A phenylalanine sits in a loop of the phage XkdN-like protein from Paenibacillaceae, at a site where hydrophobic helical side chains mix with glutamines and aspartates. This protein is the target, and the binder is a 122-residue nanobody. The structures and binding effects described here, however plausible, are computed and not measured.

Target sequence: MANDVKVKRIPIVLDKERHLVFDLNAFCELEEKFGSTSAAFEVLQDGSMKGIRTMLWAGLVHEDESLTEKEVGKLVSFSNIQVLADKITEAMSEGMPEAKN

Starting nanobody: EVQLVESGGGLVQPGGSLRLSCAASGFLFGFSIMSWVRQAPGKGLEWVADIMFFDGTTYYVDSVKGRFTISRDNAKKSLYLQMNSLRAEDTAVYYCARSLGVGSDGLDFDHRGQGTLVTVSS

In silico complex, binder last:
Amino acid sequence: MANDVKVKRIPIVLDKERHLVFDLNAFCELEEKFGSTSAAFEVLQDGSMKGIRTMLWAGLVHEDESLTEKEVGKLVSFSNIQVLADKITEAMSEGMPEAKN
Amino acid sequence: EVQLVESGGGLVQPGGSLRLSCAASGFLFGFSIMSWVRQAPGKGLEWVADIMFFDGTTYYVDSVKGRFTISRDNAKKSLYLQMNSLRAEDTAVYYCARSLGVGSDGLDFDHRGQGTLVTVSS
Repeated sequence: MANDVKVKRIPIVLDKERHLVFDLNAFCELEEKFGSTSAAFEVLQDGSMKGIRTMLWAGLVHEDESLTEKEVGKLVSFSNIQVLADKITEAMSEGMPEAKN
Repeated sequence: EVQLVESGGGLVQPGGSLRLSCAASGFLFGFSIMSWVRQAPGKGLEWVADIMFFDGTTYYVDSVKGRFTISRDNAKKSLYLQMNSLRAEDTAVYYCARSLGVGSDGLDFDHRGQGTLVTVSS
């Protein structure tokens, strides 16, 4: 994650097609909400519902600045939250190189 | 990428106990429905147990109910299966799996590990 200089734009389908982007502005929002990016990931690893809502919001606000966390919460249900969690992982550069043999 | 690594299998006598573990990585474990499935020698896959992430509700196949307990530790990204009162028919390779969602037939998963062998024999 920290080593990926590319900003990924990951399509997701909510009320309409939207795109997750974790650029510097998104990381600034996460730092403000959680104190650090690492703290944000810790709460997500524990399955925090507030944590995933804030994470999704931070990645979506770039193309809809009027979007609130509560409105994001209305678009997430237990039926899609696992898929959305995977999309967050993808958007935040899960593609670290495997160890060479 | 998603990785699931099972451990804890072995040889045990009927009536004995084993605890299986599964280490998960590459995904947000705390938002995943996790399952144990097994394959007895010469047989197809059988769903054993599920655990939900949102309320911790567990489901079991009838043949193991009351004997097996599925549990998870989200902080350690680990899934467990406590197996008590083991029987010869529990002999199988046990796989940790990530379920695709509620309402599947129990074998609808997108990832599983390499498995760990449990042999119940006198």

Residues are numbered sequentially along each chain, not by an antibody scheme. In the binder's CDR1, Phe31 lies against target Leu44, Gly47, Ser48, Met49, Ile52, Ile81 and Ala85, while Leu28 also covers Leu44 and Ala85. In CDR2, Phe53 and Phe54 meet the target's loop phenylalanine, Phe78. Binder Ile33 and Ser99 make backbone hydrogen bonds to target Gln82, and binder Arg98 forms a salt bridge with target Asp86. Each variant is made from, and compared with, the best design so far, called the parent sequence.

For the variant with p.Gly26His and p.Phe31Val, both in CDR1, the predicted affinity declines. In the parent, Gly26 only grazes target Thr89, whereas Phe31 fills the hydrophobic patch around Leu44 and Ile81. The variant has no reliable placement on the target. Valine is probably too short to stand in for the ring, although the histidine may contribute.

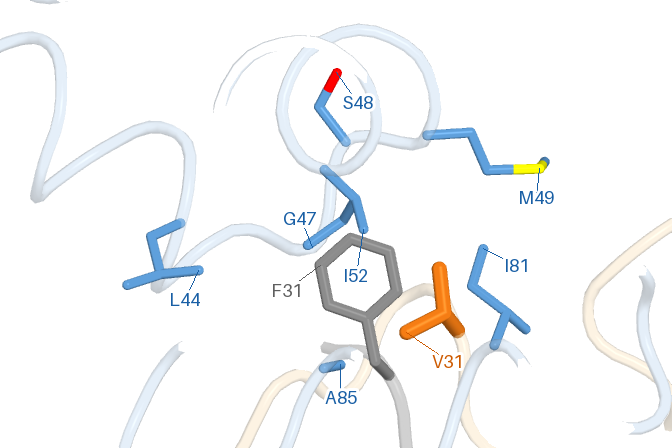
The p.Phe31Val replacement, with the old side chain gray, the new one orange, and target residues including Leu44, Ile52 and Ile81 blue. Here and below, any dashes link polar atoms that lie close in one sampled model; only those that persist from model to model count as bonds in the text.

What p.Gly26Lys and p.Phe31Leu do together is sharply reduce predicted binding. The same parental contacts are at stake, and again no dependable complex emerges. Leucine is hydrophobic but lacks a flat aromatic face, which may matter here, though its effect cannot be separated from that of the lysine.

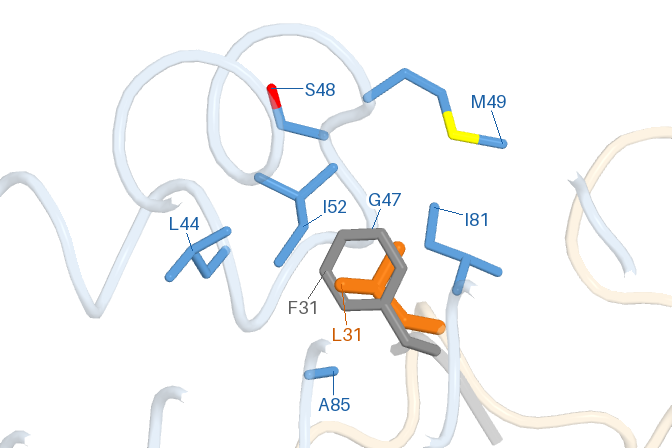
The p.Phe31Leu replacement among target Leu44, Met49, Ile52 and Ala85.

As a result of p.Phe53Met in CDR2 and p.Val102Pro in CDR3, computed affinity increases. Phe53 touched target Met49, Phe78 and Ile81; Met53 keeps only Ile81, but neighboring Phe54 now reaches Met49 and Ile81. Position 102 makes no lasting contact before or after. A flexible methionine may let CDR2 settle, or proline may stiffen CDR3. Both replacements enter the parent sequence.

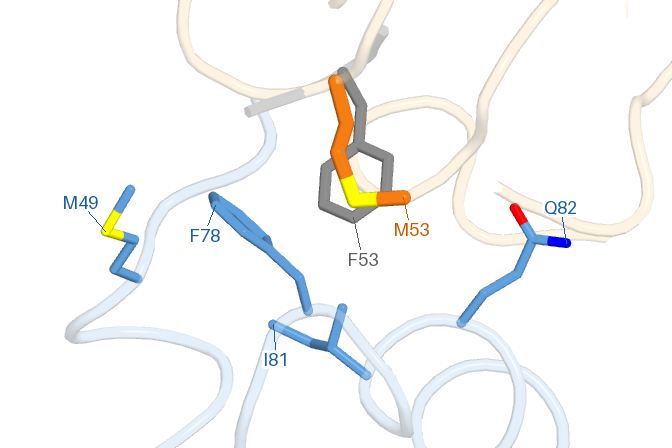
The p.Phe53Met replacement beside target Met49, Phe78 and Ile81.

Placing p.Met53Leu and p.Phe54Met on the binder brings predicted binding down relative to the parent sequence. Leu53 loses the contact with target Ile81, and Met54 retains Phe78 while giving up Met49 and Ile81. The withdrawal of both CDR2 side chains from Ile81 is a plausible cause.

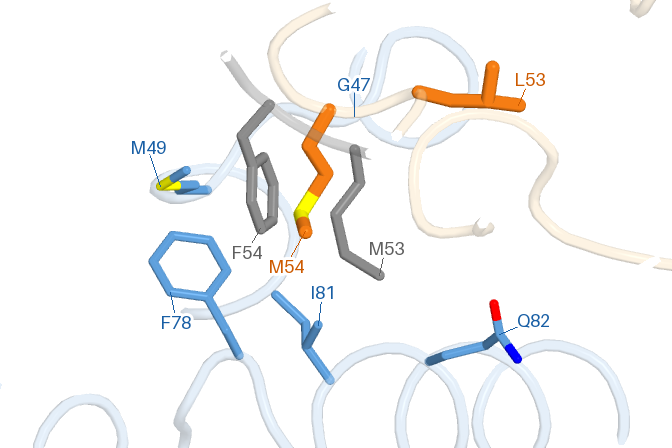
The p.Met53Leu and p.Phe54Met replacements near target Met49, Phe78 and Ile81.

With p.Gly26Ala, p.Phe54Met and p.Ser99Thr, one in each CDR, the binder is predicted to hold the target far less firmly. No trustworthy arrangement is found. In the parent, Phe54 covers target Met49, Phe78 and Ile81, and Ser99 bonds to Gln82. Threonine's branch could disturb that backbone bond, but any of the replacements may be responsible.

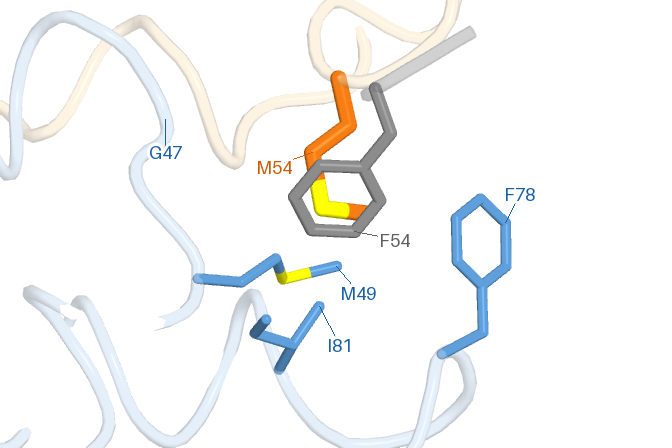
The p.Phe54Met replacement with target Gly47, Met49, Phe78 and Ile81.

One would expect the variant with p.Gly30Ala and p.Phe54Gly to bind more tightly than the parent sequence. Ala30, like the glycine before it, brushes target Gln45, Asp46 and Gly47. Gly54 trades the ring's packing for a faint touch on Met49, and framework Asn74 leaves target Asp46. These contacts do not explain the gain. Alanine may steady CDR1, or glycine may relax the CDR2 turn. Both are carried forward.

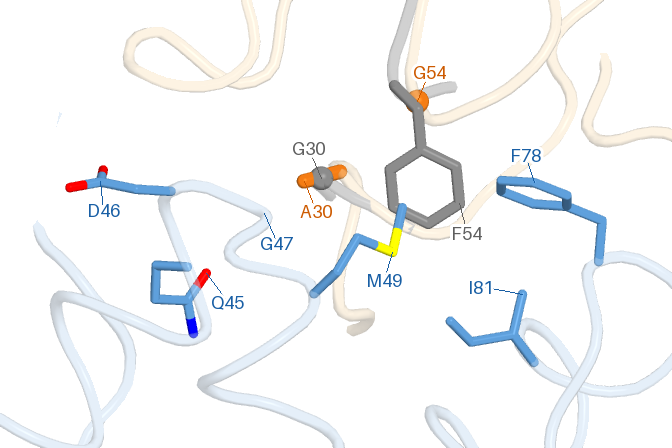
The p.Gly30Ala and p.Phe54Gly replacements with target Gln45, Asp46, Met49 and Phe78.

For the variant with p.Phe27Tyr and p.Phe31Leu, modelled affinity declines steeply. Parental Phe27, in CDR1, only skims target Asp86, while Phe31 occupies the hydrophobic patch. The new contacts cannot be assigned with confidence. Leu31 has now fared badly with different partners, which suggests, without proving, that it is a poor substitute for the ring.

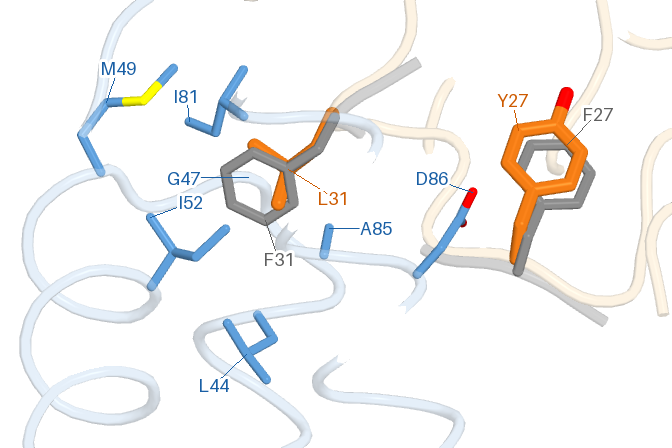
The p.Phe27Tyr and p.Phe31Leu replacements with target Leu44, Ile81, Ala85 and Asp86.

The effect of p.Phe31His and p.Arg98Tyr is to reduce predicted binding greatly, leaving no well-defined complex. Histidine offers a smaller, more polar ring to the patch that Phe31 filled. In CDR3, Arg98 rested on target Gln82 and paired with Asp86, and a neutral tyrosine cannot supply that salt bridge. Either change could be costly.

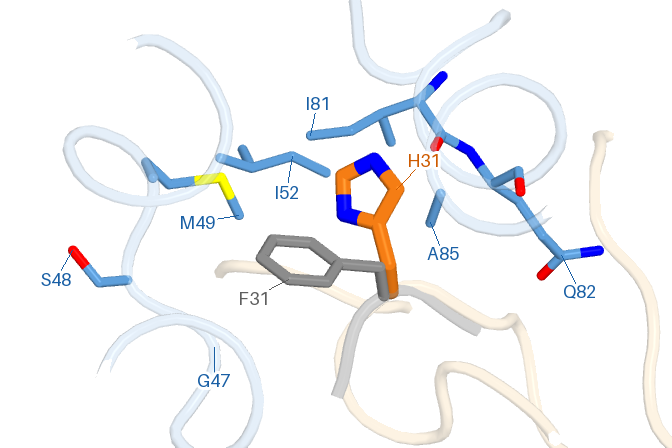
The p.Phe31His replacement, laid onto the parent's pose, with target Met49, Ile52 and Ile81.

As a result of p.Phe31Tyr, p.Gly101Glu and p.Asp105Glu, predicted affinity increases. Tyr31 keeps the ring's contacts with target Leu44, Gly47, Ser48, Ile52, Ile81 and Ala85, loses Met49, and adds a hydrogen bond to the backbone of Ser48. CDR3 positions 101 and 105 have no persistent contact in either form. Tyrosine is thus the likeliest contributor, since it can cover a hydrophobic surface and satisfy a polar group at its edge. All three replacements join the parent sequence.

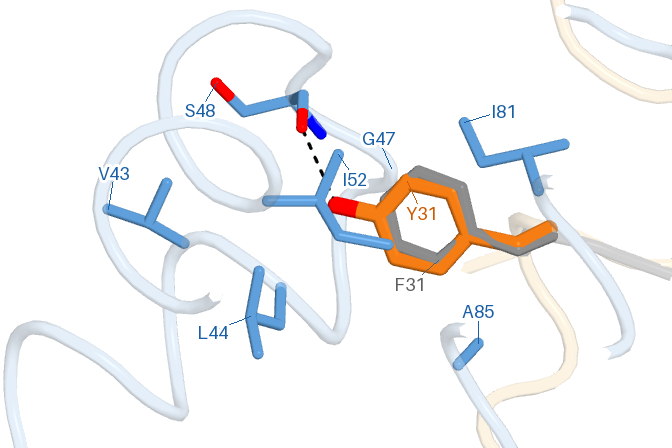
The p.Phe31Tyr replacement among target Leu44, Gly47, Ser48, Ile52 and Ile81.

Introducing p.Ser32Met, p.Ile33Val and p.Gly54Glu sends computed binding far below that of the parent sequence. In the parent's CDR1, Ser32 lightly touches target Gln82 and Ile33 makes a backbone bond to it, while Gly54 of CDR2 grazes Met49. The variant's position is unresolved. Added bulk beside Gln82, or a charge near hydrophobic Met49, might be to blame.

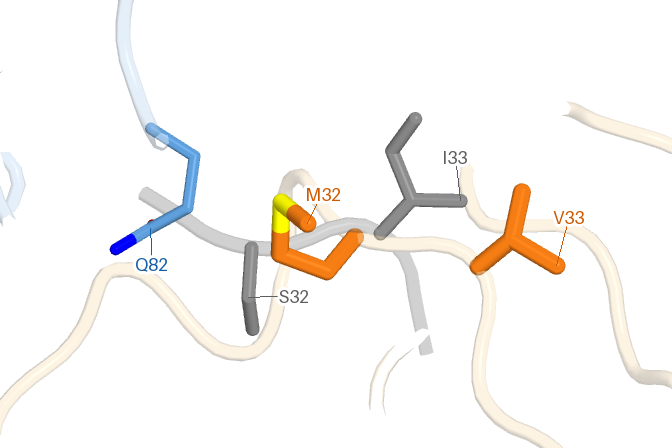
The p.Ser32Met and p.Ile33Val replacements beside target Gln82.

With p.Ala30His and p.Arg98Asn, the binder is expected to hold the target much less firmly, and it finds no convincing fit. Ala30 lies lightly along target Leu44 through Gly47, where histidine may be too large. Asparagine has neither the reach nor the charge that Arg98 brings to target Asp86.

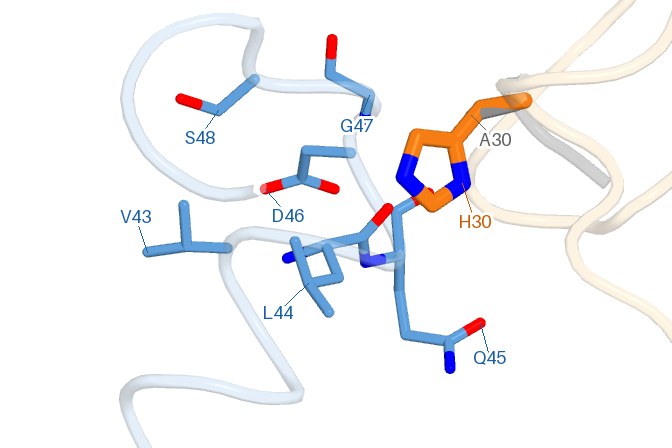
The p.Ala30His replacement, laid onto the parent's pose, along target Val43 through Ser48.

One would expect the variant with p.Ala30Ser and p.Tyr31Asp to bind far more weakly than the parent sequence. Its contacts are uncertain. Serine is a modest change beside target Gln45, but aspartate removes the ring and would put a negative charge against Leu44, Ile52 and Ile81. Stripping water from a carboxylate is costly, making this the more probable cause.

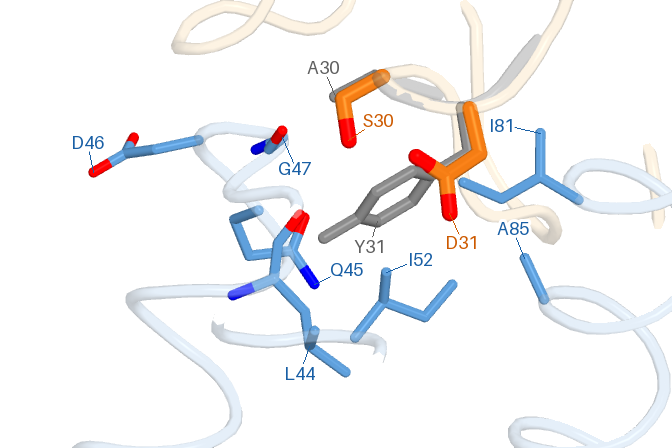
The p.Ala30Ser and p.Tyr31Asp replacements, laid onto the parent's pose, with target Leu44, Gln45, Ile52 and Ile81.

For the variant with p.Leu28Tyr, p.Tyr31Asn and p.Arg98His, predicted affinity falls a long way, and no reliable interface remains. Tyrosine may crowd the place where Leu28 meets target Leu44 and Ala85. Asparagine cannot cover the surface that Tyr31 does, and a mostly neutral histidine is a poor partner for target Asp86. Their separate costs are unknown.

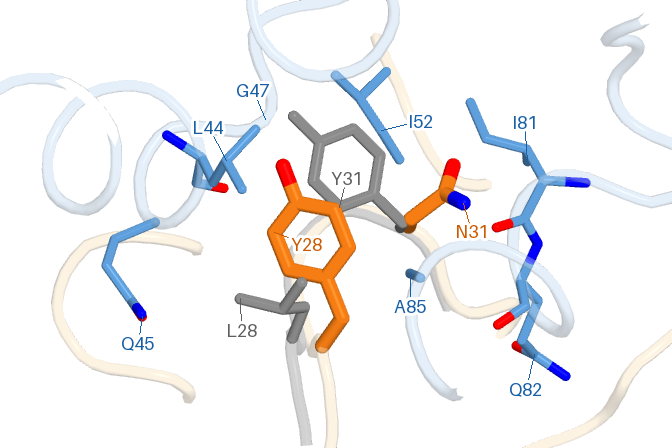
The p.Leu28Tyr and p.Tyr31Asn replacements, laid onto the parent's pose, with target Leu44, Ile81 and Ala85.

What p.Tyr31Phe and p.Gly54Phe do, in restoring two starting residues, is reduce predicted binding. Phe31 keeps most of the ring's packing but loses both the contact and the hydrogen bond with target Ser48. Phe54 regains Met49, Phe78 and Ile81. Meanwhile, other contacts present in the parent disappear: binder Met53 against target Phe78, and framework Lys77 bonded to target Gln45. Extra packing at position 54 apparently does not make up for what is lost.

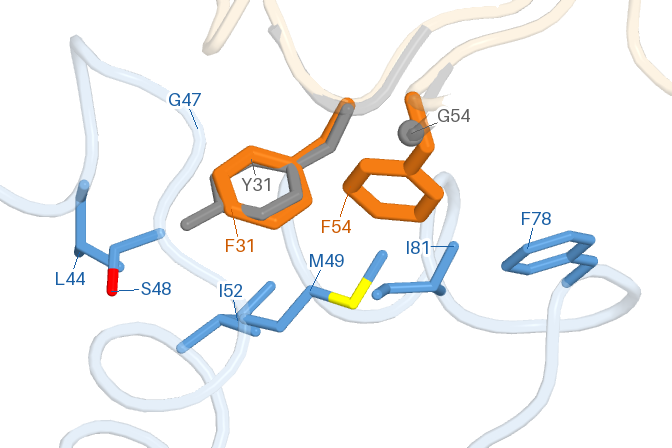
The p.Tyr31Phe and p.Gly54Phe replacements with target Ser48, Met49, Phe78 and Ile81.

Putting p.Ala30Gly, p.Leu100Ala and p.Asp108Tyr on the binder lowers modelled binding relative to the parent sequence. Without its methyl group, position 30 brushes only Gly47 of the target stretch from Leu44 to Gly47. In CDR3, Ala100 loses leucine's faint touch on target Gln82, and position 108 has no regular contact either way. The result fits a useful role for Ala30 but does not isolate it.

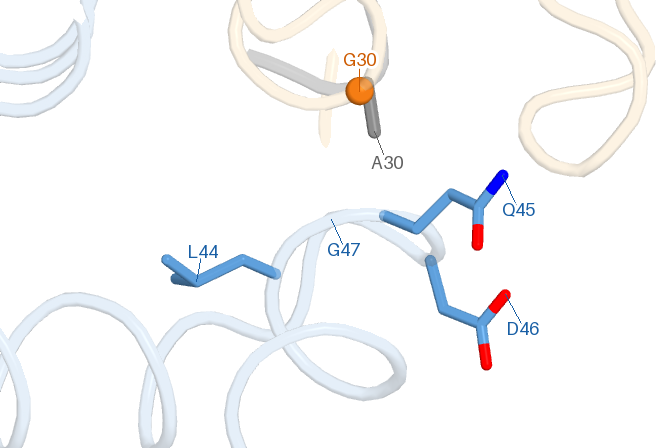
The p.Ala30Gly replacement beside target Leu44, Gln45, Asp46 and Gly47.

With p.Ala30Asp and p.Tyr31Pro, the binder's predicted grip is far weaker, and its placement is unclear. Aspartate at position 30 would lie near target Asp46, where like charges could repel. Proline removes the ring and hydroxyl that engaged the patch around Ser48, and may also distort CDR1.

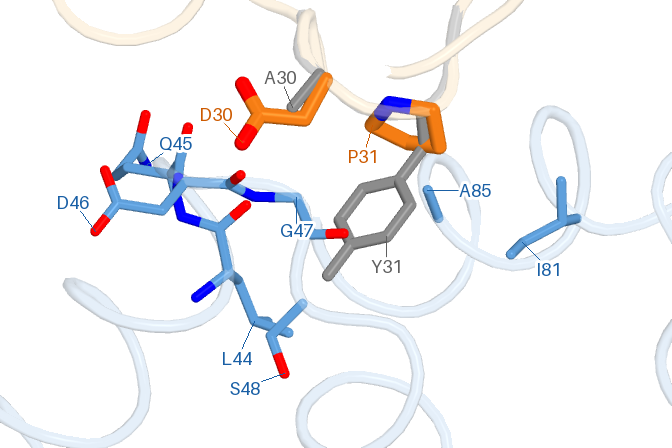
The p.Ala30Asp and p.Tyr31Pro replacements, laid onto the parent's pose, with target Leu44, Asp46, Ser48 and Ile81.

One would expect the variant with p.Phe27Tyr, p.Ala30Asp and p.Tyr31Phe to bind much more weakly than the parent sequence. It yields no credible complex. Phenylalanine lacks the hydroxyl for bonding to target Ser48, yet earlier designs with Phe31 dock well. Suspicion therefore falls more on Asp30 near target Asp46, or on Tyr27 near Asp86.

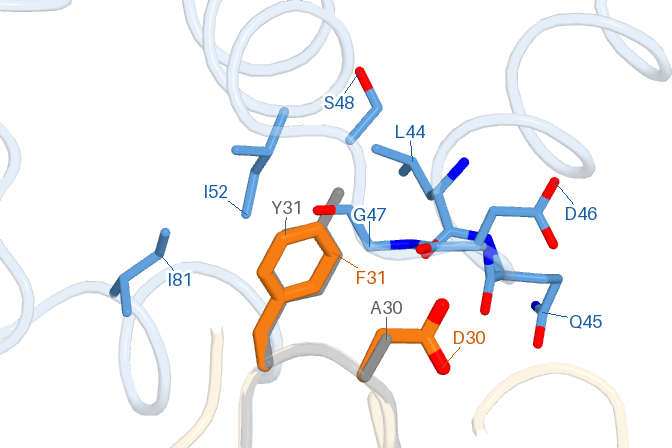
The p.Ala30Asp and p.Tyr31Phe replacements, laid onto the parent's pose, with target Asp46, Ser48, Ile52 and Ile81.

The best design overall carries p.Gly30Ala, p.Phe31Tyr, p.Phe53Met, p.Phe54Gly, p.Gly101Glu, p.Val102Pro and p.Asp105Glu. It is predicted to bind far better than the starting nanobody, with a confidently modelled interface.

Final sequence: EVQLVESGGGLVQPGGSLRLSCAASGFLFAYSIMSWVRQAPGKGLEWVADIMMGDGTTYYVDSVKGRFTISRDNAKKSLYLQMNSLRAEDTAVYYCARSLEPGSEGLDFDHRGQGTLVTVSS

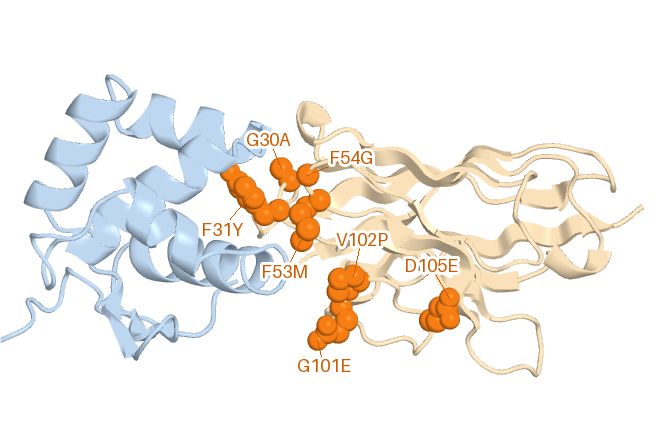
The whole final complex, with the target pale blue, the binder pale orange, and side chains that differ from the start as orange spheres.

Against this target, the predictions favor an aromatic ring at binder position 31, preferably tyrosine, to cover target Leu44, Ile52, Ile81 and Ala85 and bond to the Ser48 backbone. Binder Leu28 extends that hydrophobic contact, and a flexible Met53 meets target Phe78 and Ile81. The polar side of the interface is carried by a long, positive Arg98 paired with target Asp86, by backbone bonds from Ile33 and Ser99 to target Gln82, and by Lys77 bonded to target Gln45. Small residues are favored alongside, with alanine at binder position 30 and glycine at 54.

Because the replacements come in groups, each single-position preference is an inference. Within that limit, the predictions argue against aliphatic, small polar or charged residues at binder position 31, bulk or negative charge at 30, and loss of the arginine at 98.